# Shaping a minibinder against a bacterial SET domain methyltransferase

The target, a bacterial SET domain-containing protein-lysine N-methyltransferase, or possibly one domain of it: MKHNPAKEKAKHIAKKKSAKKHKPVFYSEENFEVKTSSIPKIGKGLFTKVNLKKGDHIGYYMGKVLTDDQANSNKYVESRYLLWICKDWWIYGEGKESNFTRFINHSNKPNAELVTSVRWKTARFIALKSIKAGEELFFDYGKDYWDNMDFPPKAQ

The starting binder, 69 residues long: MDRLYELSLEMFDSDDYDEKAKIKDEIMEEYEGNPSYDDLEELLYFAFDDVNKERFVEDLKELIKEIEQ

The two are predicted to dock like this:
């Protein structure tokens, strides 16, 4: 079992509502760059090429949608790219159905957050605060996610 | 079939993110105060990623049906 669903779901839903004085800007993959993470020895990370403001839309976490049974099967259960949304709804963020957002790394001090829609079965990243061009993006994967993985990322 | 459907498809099919944002703003202004406002806004964000038009159209038709009831 990779995730504690109730706690993570409540956290994601509670962060959906953002301040409304700034209209979110919608960015595309071309506004971001995958390169070596600023965190040593964890591999690739995702960097913004543009300035972001709180609430700006970064992109959707893309991949094959799985049920609980599929996510716990031998093929998927050990993947680091499983994202839990709710009961019987996971997104497997590898392969050709995946996208650049799979490279957003964990931090205890995130600058991005994940917003989910149970209605539409979507999970998307938004900027949690202002982010300058050239900075790496991070979100908080949650404690229960890391307790179920073989090698947690180094916290920063 | 209806104005919401046509605008949403125009938004999806546009190659210009500024035009997508303009159409989204027009739609959301028209539906301000509607009980389905938040669901509609969340659905329209899909139109920026261009990933799965069939899924988008299916969900859009479902939502329009709810709004019109």
């Amino acid at each position: 079992m990779k995730h504690n669903p109730a706690k993570e779901k409540a956290k994601h839903i509670a962060k959906k509502k953002s301040a409304k004085k700034h209209k979110p800007v919608f960015y595309s993959e071309e506004n971001f760059e995958v390169k070596t993470s600023s965190i040593p020895k964890i591999g690739k990370g995702l960097f913004t090429k543009v300035n972001l403001k709180k609430g700006d839309h970064i992109g959707y976490y893309m991949g094959k949608v799985l049920t609980d049974d599929q996510a716990n099967s031998n093929k998927y259960v050990e993947s680091r790219y499983l994202l839990w949304i709710c009961k019987d709804w996971w997104i497997y963020g590898e392969g050709k159905e995946s996208n650049f957002t799979r490279f957003i790394n964990h931090s205890n001090k995130p600058n991005a957050e994940l917003v989910t829609s149970v209605r539409w079965k979507t999970a998307r990243f938004i900027a949690l605060k202002s982010i300058k061009a050239g900075e790496e993006l991070f979100f908080d994967y949650g404690k229960d996610y890391w307790d179920n993985m073989d090698f947690p990322p180094k916290a920063q | 079939m209806d104005r919401l459907y046509e605008l949403s498809l125009e938004m999806f099919d546009s190659d210009d993110y500024d035009e997508k944002a303009k159409i989204k703003d027009e739609i959301m202004e028209e539906y301000e105060g509607n009980p389905s406002y938040d669901d509609l806004e969340e659905l329209l964000y899909f139109a920026f990623d261009d990933v799965n038009k069939e899924r988008f159209v299916e969900d859009l038709k479902e939502l329009i049906k709810e709004i019109e009831q």

The site on the target includes Arg119 and Trp120 in a helix, His57, Tyr60, Ser117, Thr122 and Arg124 in strands, and Phe26, Tyr27 and Met62 in loops. The binder lays helix 3 across this surface. Its helix 2 reaches the target's Phe26 loop, while its helix 4 sits beside the target's Arg119 and Trp120.

All structures and outcomes here are computed predictions, judged at the interface, rather than measurements. Each design is made from the best one so far, called the baseline, and ranked against it. Changes always refer to the binder.

## Helix 3, its loop and the Trp120 patch

What happens when F46Q puts a glutamine in place of an aromatic ring on helix 3?

The design ranks better and becomes the baseline. Like the phenylalanine, Gln46 makes a backbone hydrogen bond to the target's Tyr60 and rests against Tyr60 and Thr122. Nearby, the binder's Glu42 trades a hydrogen bond to the target's Ser117 for a salt bridge with Arg124 and contact with Trp120. The gain may come from this rearrangement around a slimmer, polar side chain.

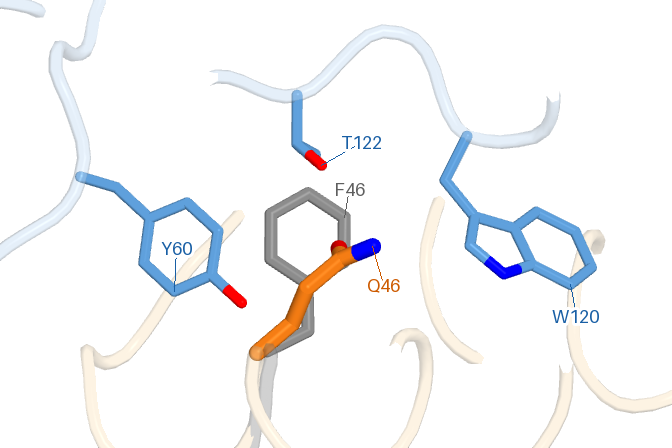
F46Q beside the target's Tyr60, Trp120 and Thr122, with the old side chain gray, the new one orange and target residues blue. Dashes in these pictures mark polar contacts in a single prediction; the text follows the consensus of the predictions, so the two can differ.

How does the binder fare with D39I, E62D and L63D together?

It ranks far worse, and no reliable pose is predicted. In the baseline, the binder's Asp39 forms a salt bridge with the target's Arg119, its Leu63 lies against the target's Trp120, and its Glu62 only grazes that pair. Removing a charge partner and placing a carboxylate beside an indole ring are both plausible costs, but their effects cannot be separated here.

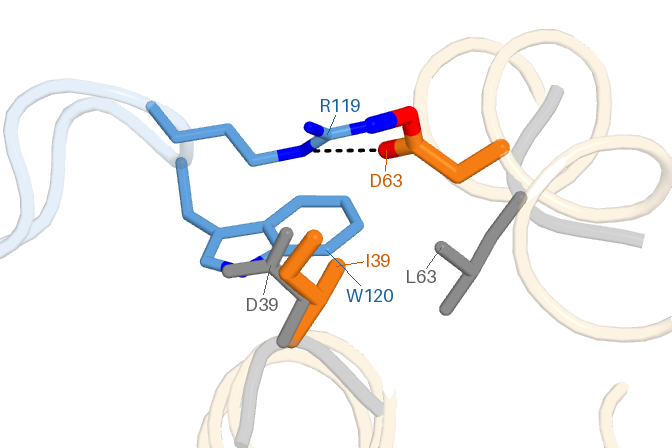
D39I and L63D with the target's Arg119 and Trp120.

What does D50F do in the loop after helix 3?

The ranking is about the same, so the baseline stays. Neither aspartate nor phenylalanine keeps a steady hold on the target from this position. A larger hydrophobic side chain presumably offers little unless it has a surface to settle on.

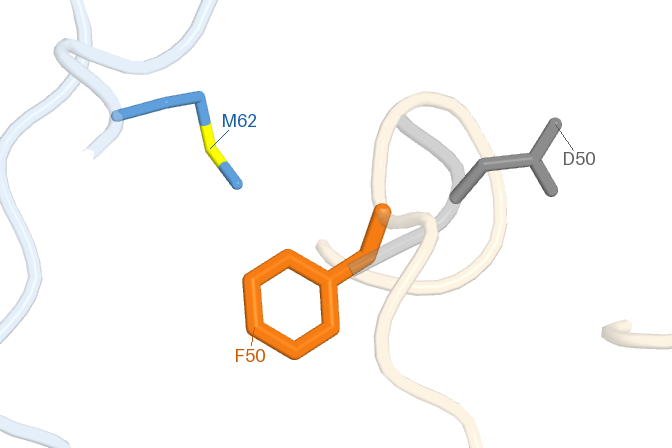
D50F shown with the target's Met62.

And L63F, on helix 4?

This design also ranks about level with the baseline, and Leu63 is kept. Both leucine and phenylalanine lean on the target's Trp120. That suggests either nonpolar side chain can cover the indole, with no evident reward for an aromatic one.

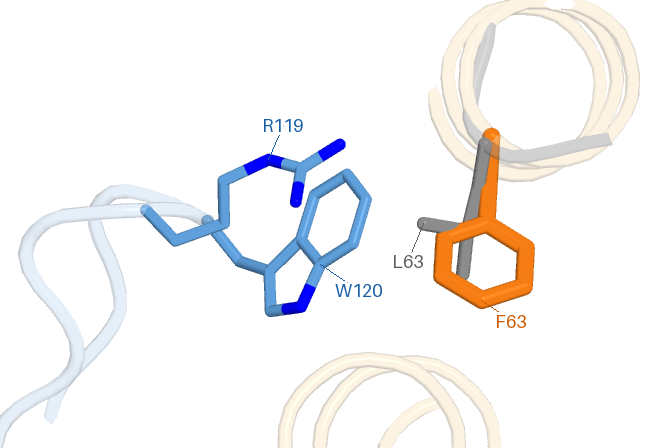
L63F near the target's Arg119 and Trp120, with the old binder laid onto the new pose.

What comes of combining D39W, F48Y and D59V?

The combination ranks far worse, leaving the binder's placement uncertain. Before the changes, Asp39 pairs with the target's Arg119, Phe48 touches the target's Phe26, and Asp59 touches the target's Trp120. A bulky tryptophan cannot replace the salt bridge. Both designs that remove the binder's Asp39 do poorly, which hints at its value, though neither changes it alone.

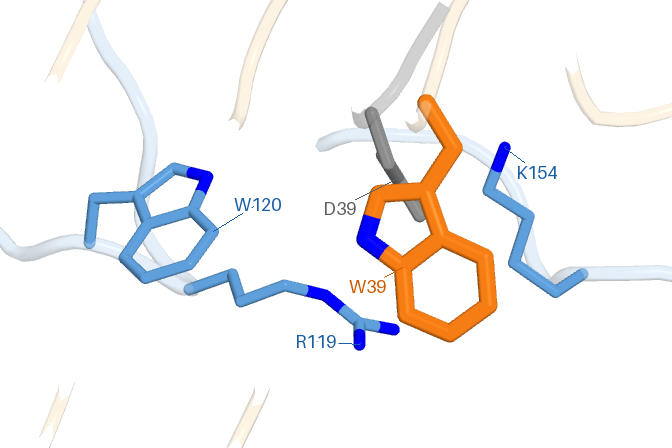
D39W with the target's Arg119, Trp120 and Lys154.

Where does E42Y, alone on helix 3, leave the design?

It ranks far worse. The binder's Glu42 forms a salt bridge with the target's Arg124 and lies along Trp120, whereas the tyrosine meets the target's Val115, Thr116 and Ser117. Contact with that strand apparently does not make up for losing a charged partner and the tryptophan surface.

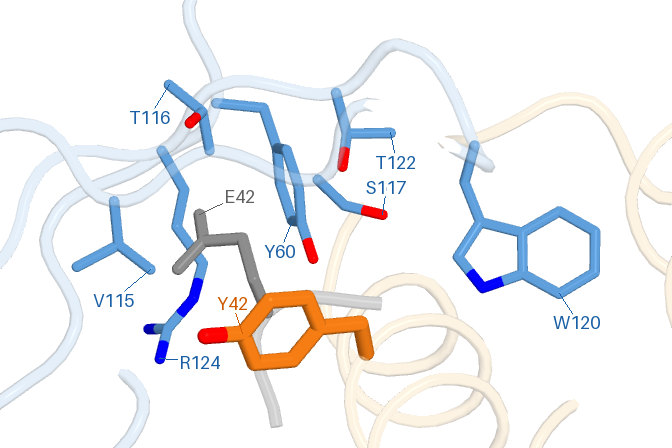
E42Y among target residues including Val115, Thr116, Ser117, Trp120 and Arg124.

## Helix 3 facing the target's Phe26, Tyr60 and Arg124

What is the effect of F48T at the end of helix 3?

The design ranks better, and Thr48 joins Gln46 in the baseline. The smaller threonine still touches the target's Phe26, and the binder's Met11 and Lys24 now reach that ring too. The binder's Tyr45 gains contact with the target's His57, although its Asp49 lets go of His57 and loses packing against Tyr60. The benefit may lie in how the neighbors settle, more than in threonine itself.

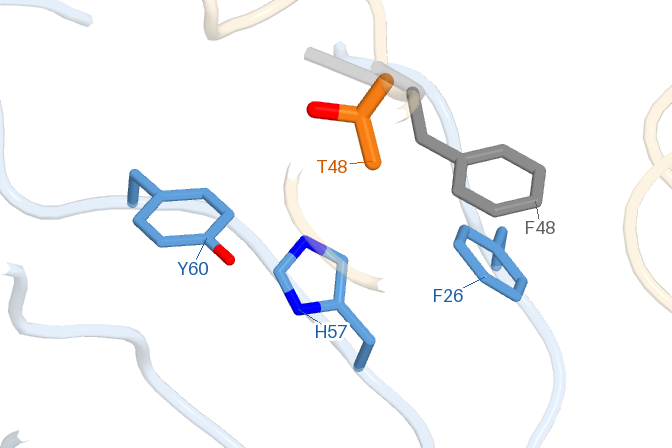
F48T with the target's Phe26, His57 and Tyr60.

How does E42Y behave with Thr48 in place?

Again it ranks far worse, this time without a dependable pose. In this baseline the binder's Glu42 lies against the target's Trp120 and Arg124 and forms a salt bridge with the latter. The same outcome in two backgrounds strengthens the inference that this spot suits a flexible acid better than a large neutral ring.

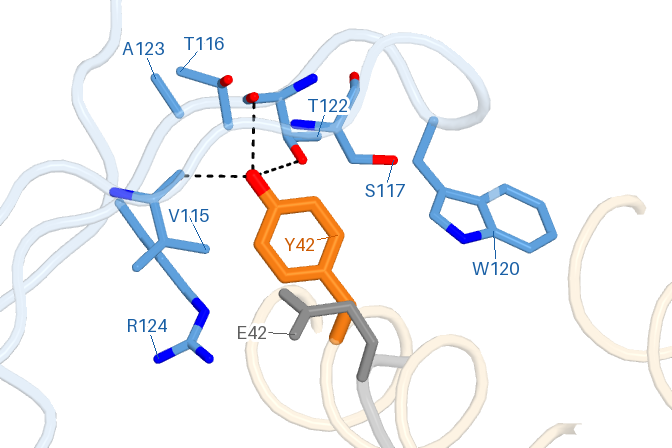
E42Y with target residues including Ser117, Trp120, Thr122 and Arg124.

What if Q46M replaces the glutamine with methionine?

The result ranks far worse. Met46 keeps the backbone hydrogen bond to the target's Tyr60 and adds contact with Trp120 and Thr122. However, the pose shifts, and the binder's Asp50 and Arg55 lose hydrogen bonds to the target backbone at Tyr60 and Lys121, respectively. Methionine is close to glutamine in size, so the polar amide may be what matters.

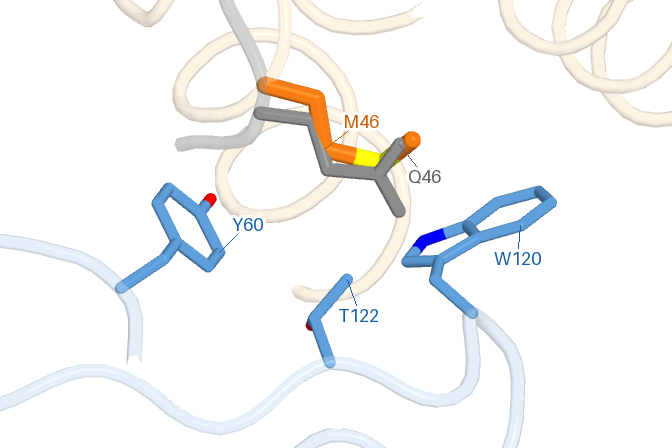
Q46M beside the target's Tyr60, Trp120 and Thr122.

How does Q46Y, a ring with a polar tip, compare?

It too ranks far worse than the baseline. Tyr46 retains the backbone hydrogen bond and presses against the target's Tyr60 and Thr122, much as the starting phenylalanine does. The binder moves, and its Met11 and Lys24 come away from the target's Phe26. Extra packing here seems to be paid for elsewhere, and a hydroxyl does not stand in for the amide.

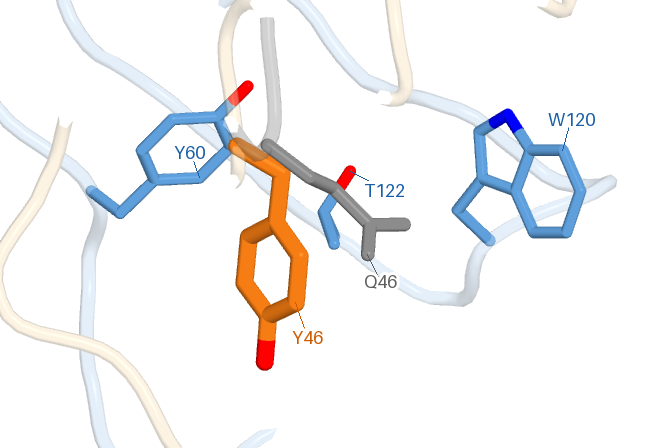
Q46Y beside the target's Tyr60, Trp120 and Thr122.

## The flanking helices

What does E66L do near the end of helix 4?

This single change ranks far worse. The binder's Glu66 forms a salt bridge with the target's Arg119, which leucine hardly reaches. Contacts in the binder's loop also rearrange, but the lost charge pair is the simplest explanation. Arg119 appears to favor an acid here even with the binder's Asp39 still present.

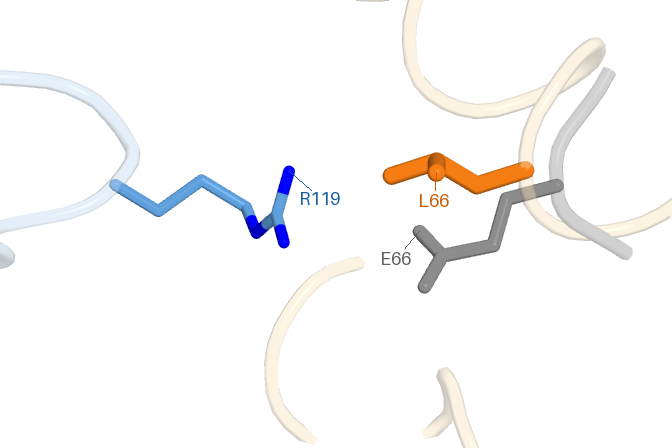
E66L with the target's Arg119.

How do Y17M and K24T on helix 2 work with R55F on helix 4?

Together they rank far worse, and the pose shifts. The binder's Tyr17 spans the target's Phe26, Tyr27 and Ser28, while methionine reaches only Phe26. Thr24 keeps the lysine's contact with that ring. The binder's Arg55 donates hydrogen bonds to the target backbone at Trp120 and Lys121, whereas phenylalanine finds no lasting contact. Losing those bonds could contribute, but no change is isolated.

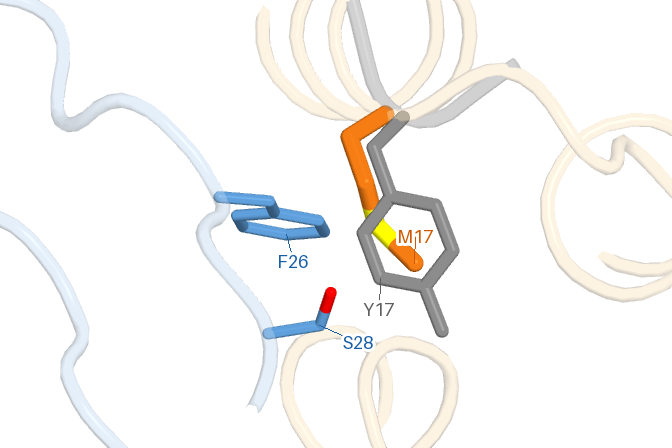
Y17M near the target's Phe26 and Ser28, with the old binder laid onto the new pose.

What about Y17T and K24F, joined by Q46T?

This design ranks far worse as well. Thr17 holds on to the target's Phe26 but gives up Tyr27 and Ser28, while Phe24 touches the target's Pro24 in addition to Phe26. Thr46 keeps the backbone hydrogen bond to the target's Tyr60. Elsewhere, the binder's Glu42 leaves the target's Trp120 and its Asp50 leaves Tyr60, losses that may outweigh the new packing.

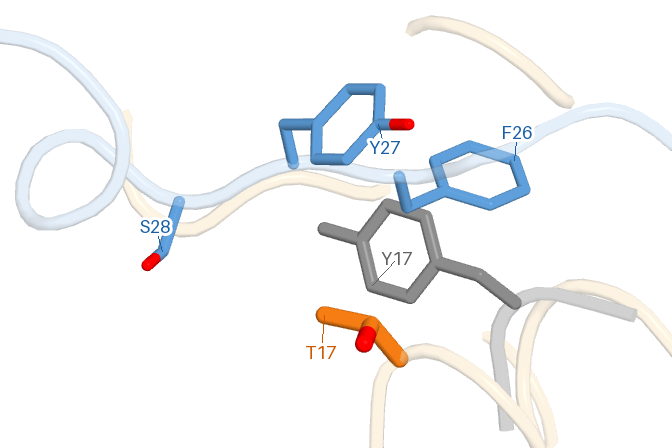
Y17T with the target's Phe26, Tyr27 and Ser28.

## Around the target's His57 and Tyr60

What follows from making Y45E, D50I and L63D at once?

The design ranks far worse and cannot be placed with confidence. In the baseline, the binder's Tyr45 touches the target's Phe26, His57, Tyr60 and Arg124. Its Asp50 now hydrogen bonds to the target backbone at Tyr60, and its Leu63 covers the target's Trp120. The changes put charges at packing positions and remove a hydrogen bond acceptor, and any of these could be responsible.

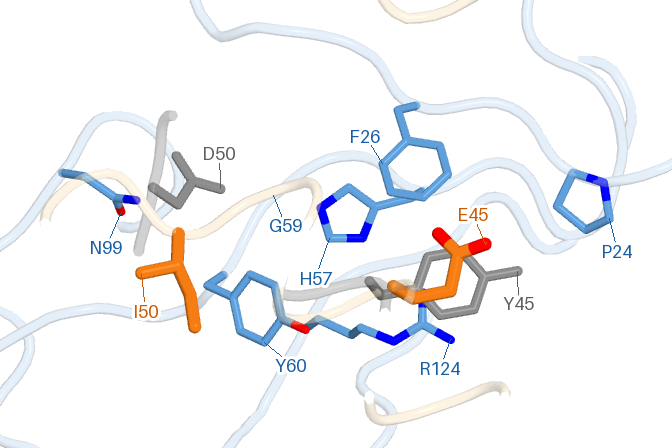
D50I and Y45E near the target's Phe26, His57, Tyr60 and Arg124, with the variant laid onto the earlier design's pose.

How does Q46T do on its own?

It ranks far worse. Threonine preserves the backbone hydrogen bond to the target's Tyr60 and adds packing there. Yet the binder's Glu42 and Tyr45 lose touch with the target's Trp120 and His57, respectively, and its Asp50 loses the bond to the Tyr60 backbone. Polarity alone seems insufficient: glutamine's combination of reach and an amide tip could explain why it outranks phenylalanine, methionine, tyrosine and threonine.

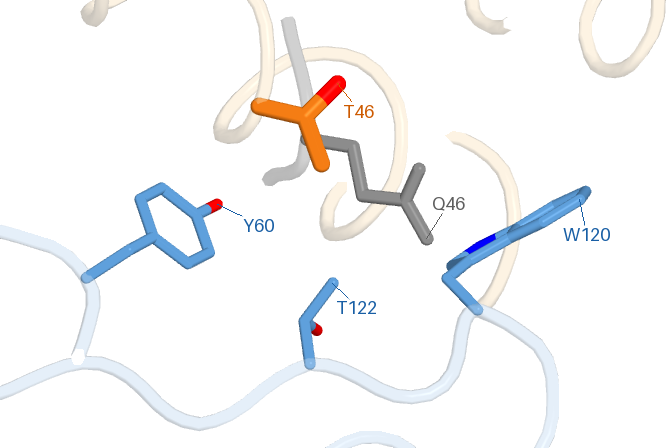
Q46T beside the target's Tyr60, Trp120 and Thr122.

Where does a design carrying E42Y, Y45V and E62D stand?

It ranks far worse, with no trustworthy pose. Tyrosine cannot reproduce Glu42's salt bridge to the target's Arg124, and valine offers much less surface than the binder's Tyr45. The binder's Glu62 only brushes the target to begin with. Since E42Y is costly alone, this result says little about the other two changes.

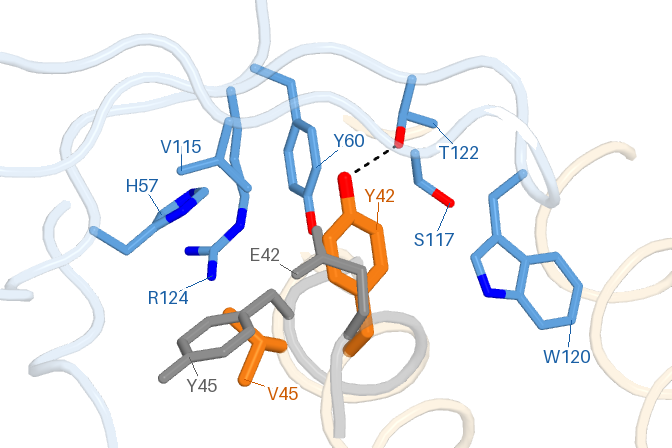
E42Y and Y45V among target residues including His57, Tyr60, Trp120 and Arg124.

What happens when Y17M and Y45N accompany T48F, which restores the starting phenylalanine?

The design ranks better, and all three changes enter the baseline. Met17 and Asn45 give up the tyrosines' wider contacts and, like Phe48, touch only the target's Phe26. The pose shifts, and the binder's Met11 and Lys24 leave that ring. In exchange, its Glu42 gains a hydrogen bond to the target's Tyr60, and its Asp49 bonds to the target's His57 and the Tyr60 backbone, which its Asp50 releases.

These polar contacts may explain the gain, but no single change can be credited. Threonine outranks phenylalanine at position 48 in an earlier background, so either that preference depends on the neighbors or the other changes outweigh it.

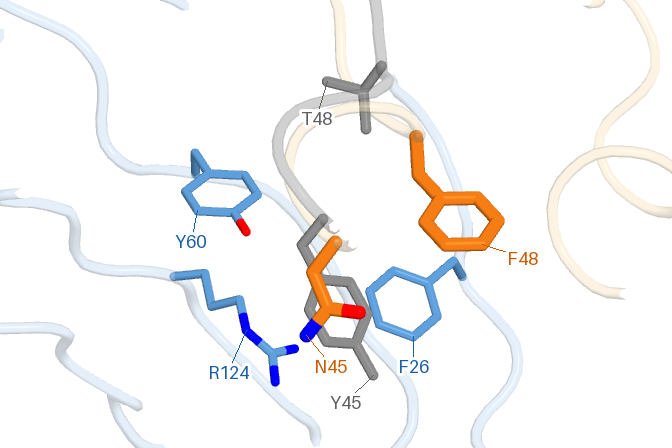
Y45N and T48F with the target's Phe26, Tyr60 and Arg124, with the old binder laid onto the new pose.

## The interface as a whole

The best design overall carries Y17M, Y45N and F46Q, ranks far better than the start, and has a confidently predicted interface.

Its sequence: MDRLYELSLEMFDSDDMDEKAKIKDEIMEEYEGNPSYDDLEELLNQAFDDVNKERFVEDLKELIKEIEQ

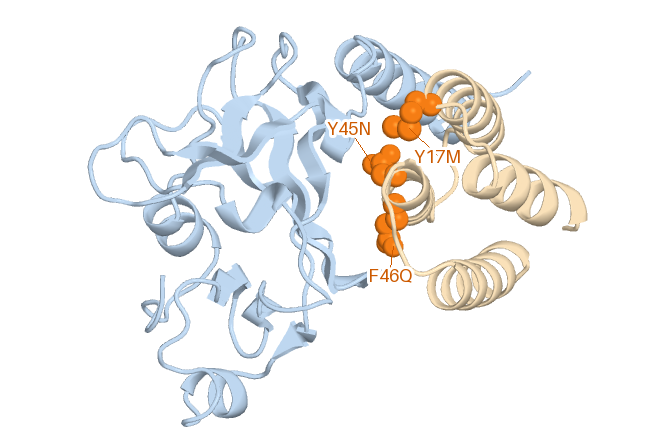
The final complex, with the target pale blue, the binder pale orange and side chains that differ from the start as orange spheres.

The predictions favor acids facing the target's arginines: binder Glu42 for Arg124, and binder Glu66 and Asp39 for Arg119. Single changes support the two glutamates, while the case for Asp39 rests on combinations. The binder's Leu43, Asp59 and Leu63 lie against the target's Trp120, and position 63 accepts either leucine or phenylalanine.

Beside the target's Tyr60 and His57, the favored binder is polar, with glutamine at 46 and hydrogen bonds from Glu42 and Asp49. Against the target's Phe26, the binder's Met17, Asn45 and Phe48 are favored as a set.

The predictions argue against trading the salt-bridging acids for hydrophobic or aromatic residues, and against a ring, methionine or threonine at binder position 46. Less certainly, they disfavor an aspartate at 63. Added packing at one position is worth weighing against what it displaces, because several designs that gain it still rank far worse.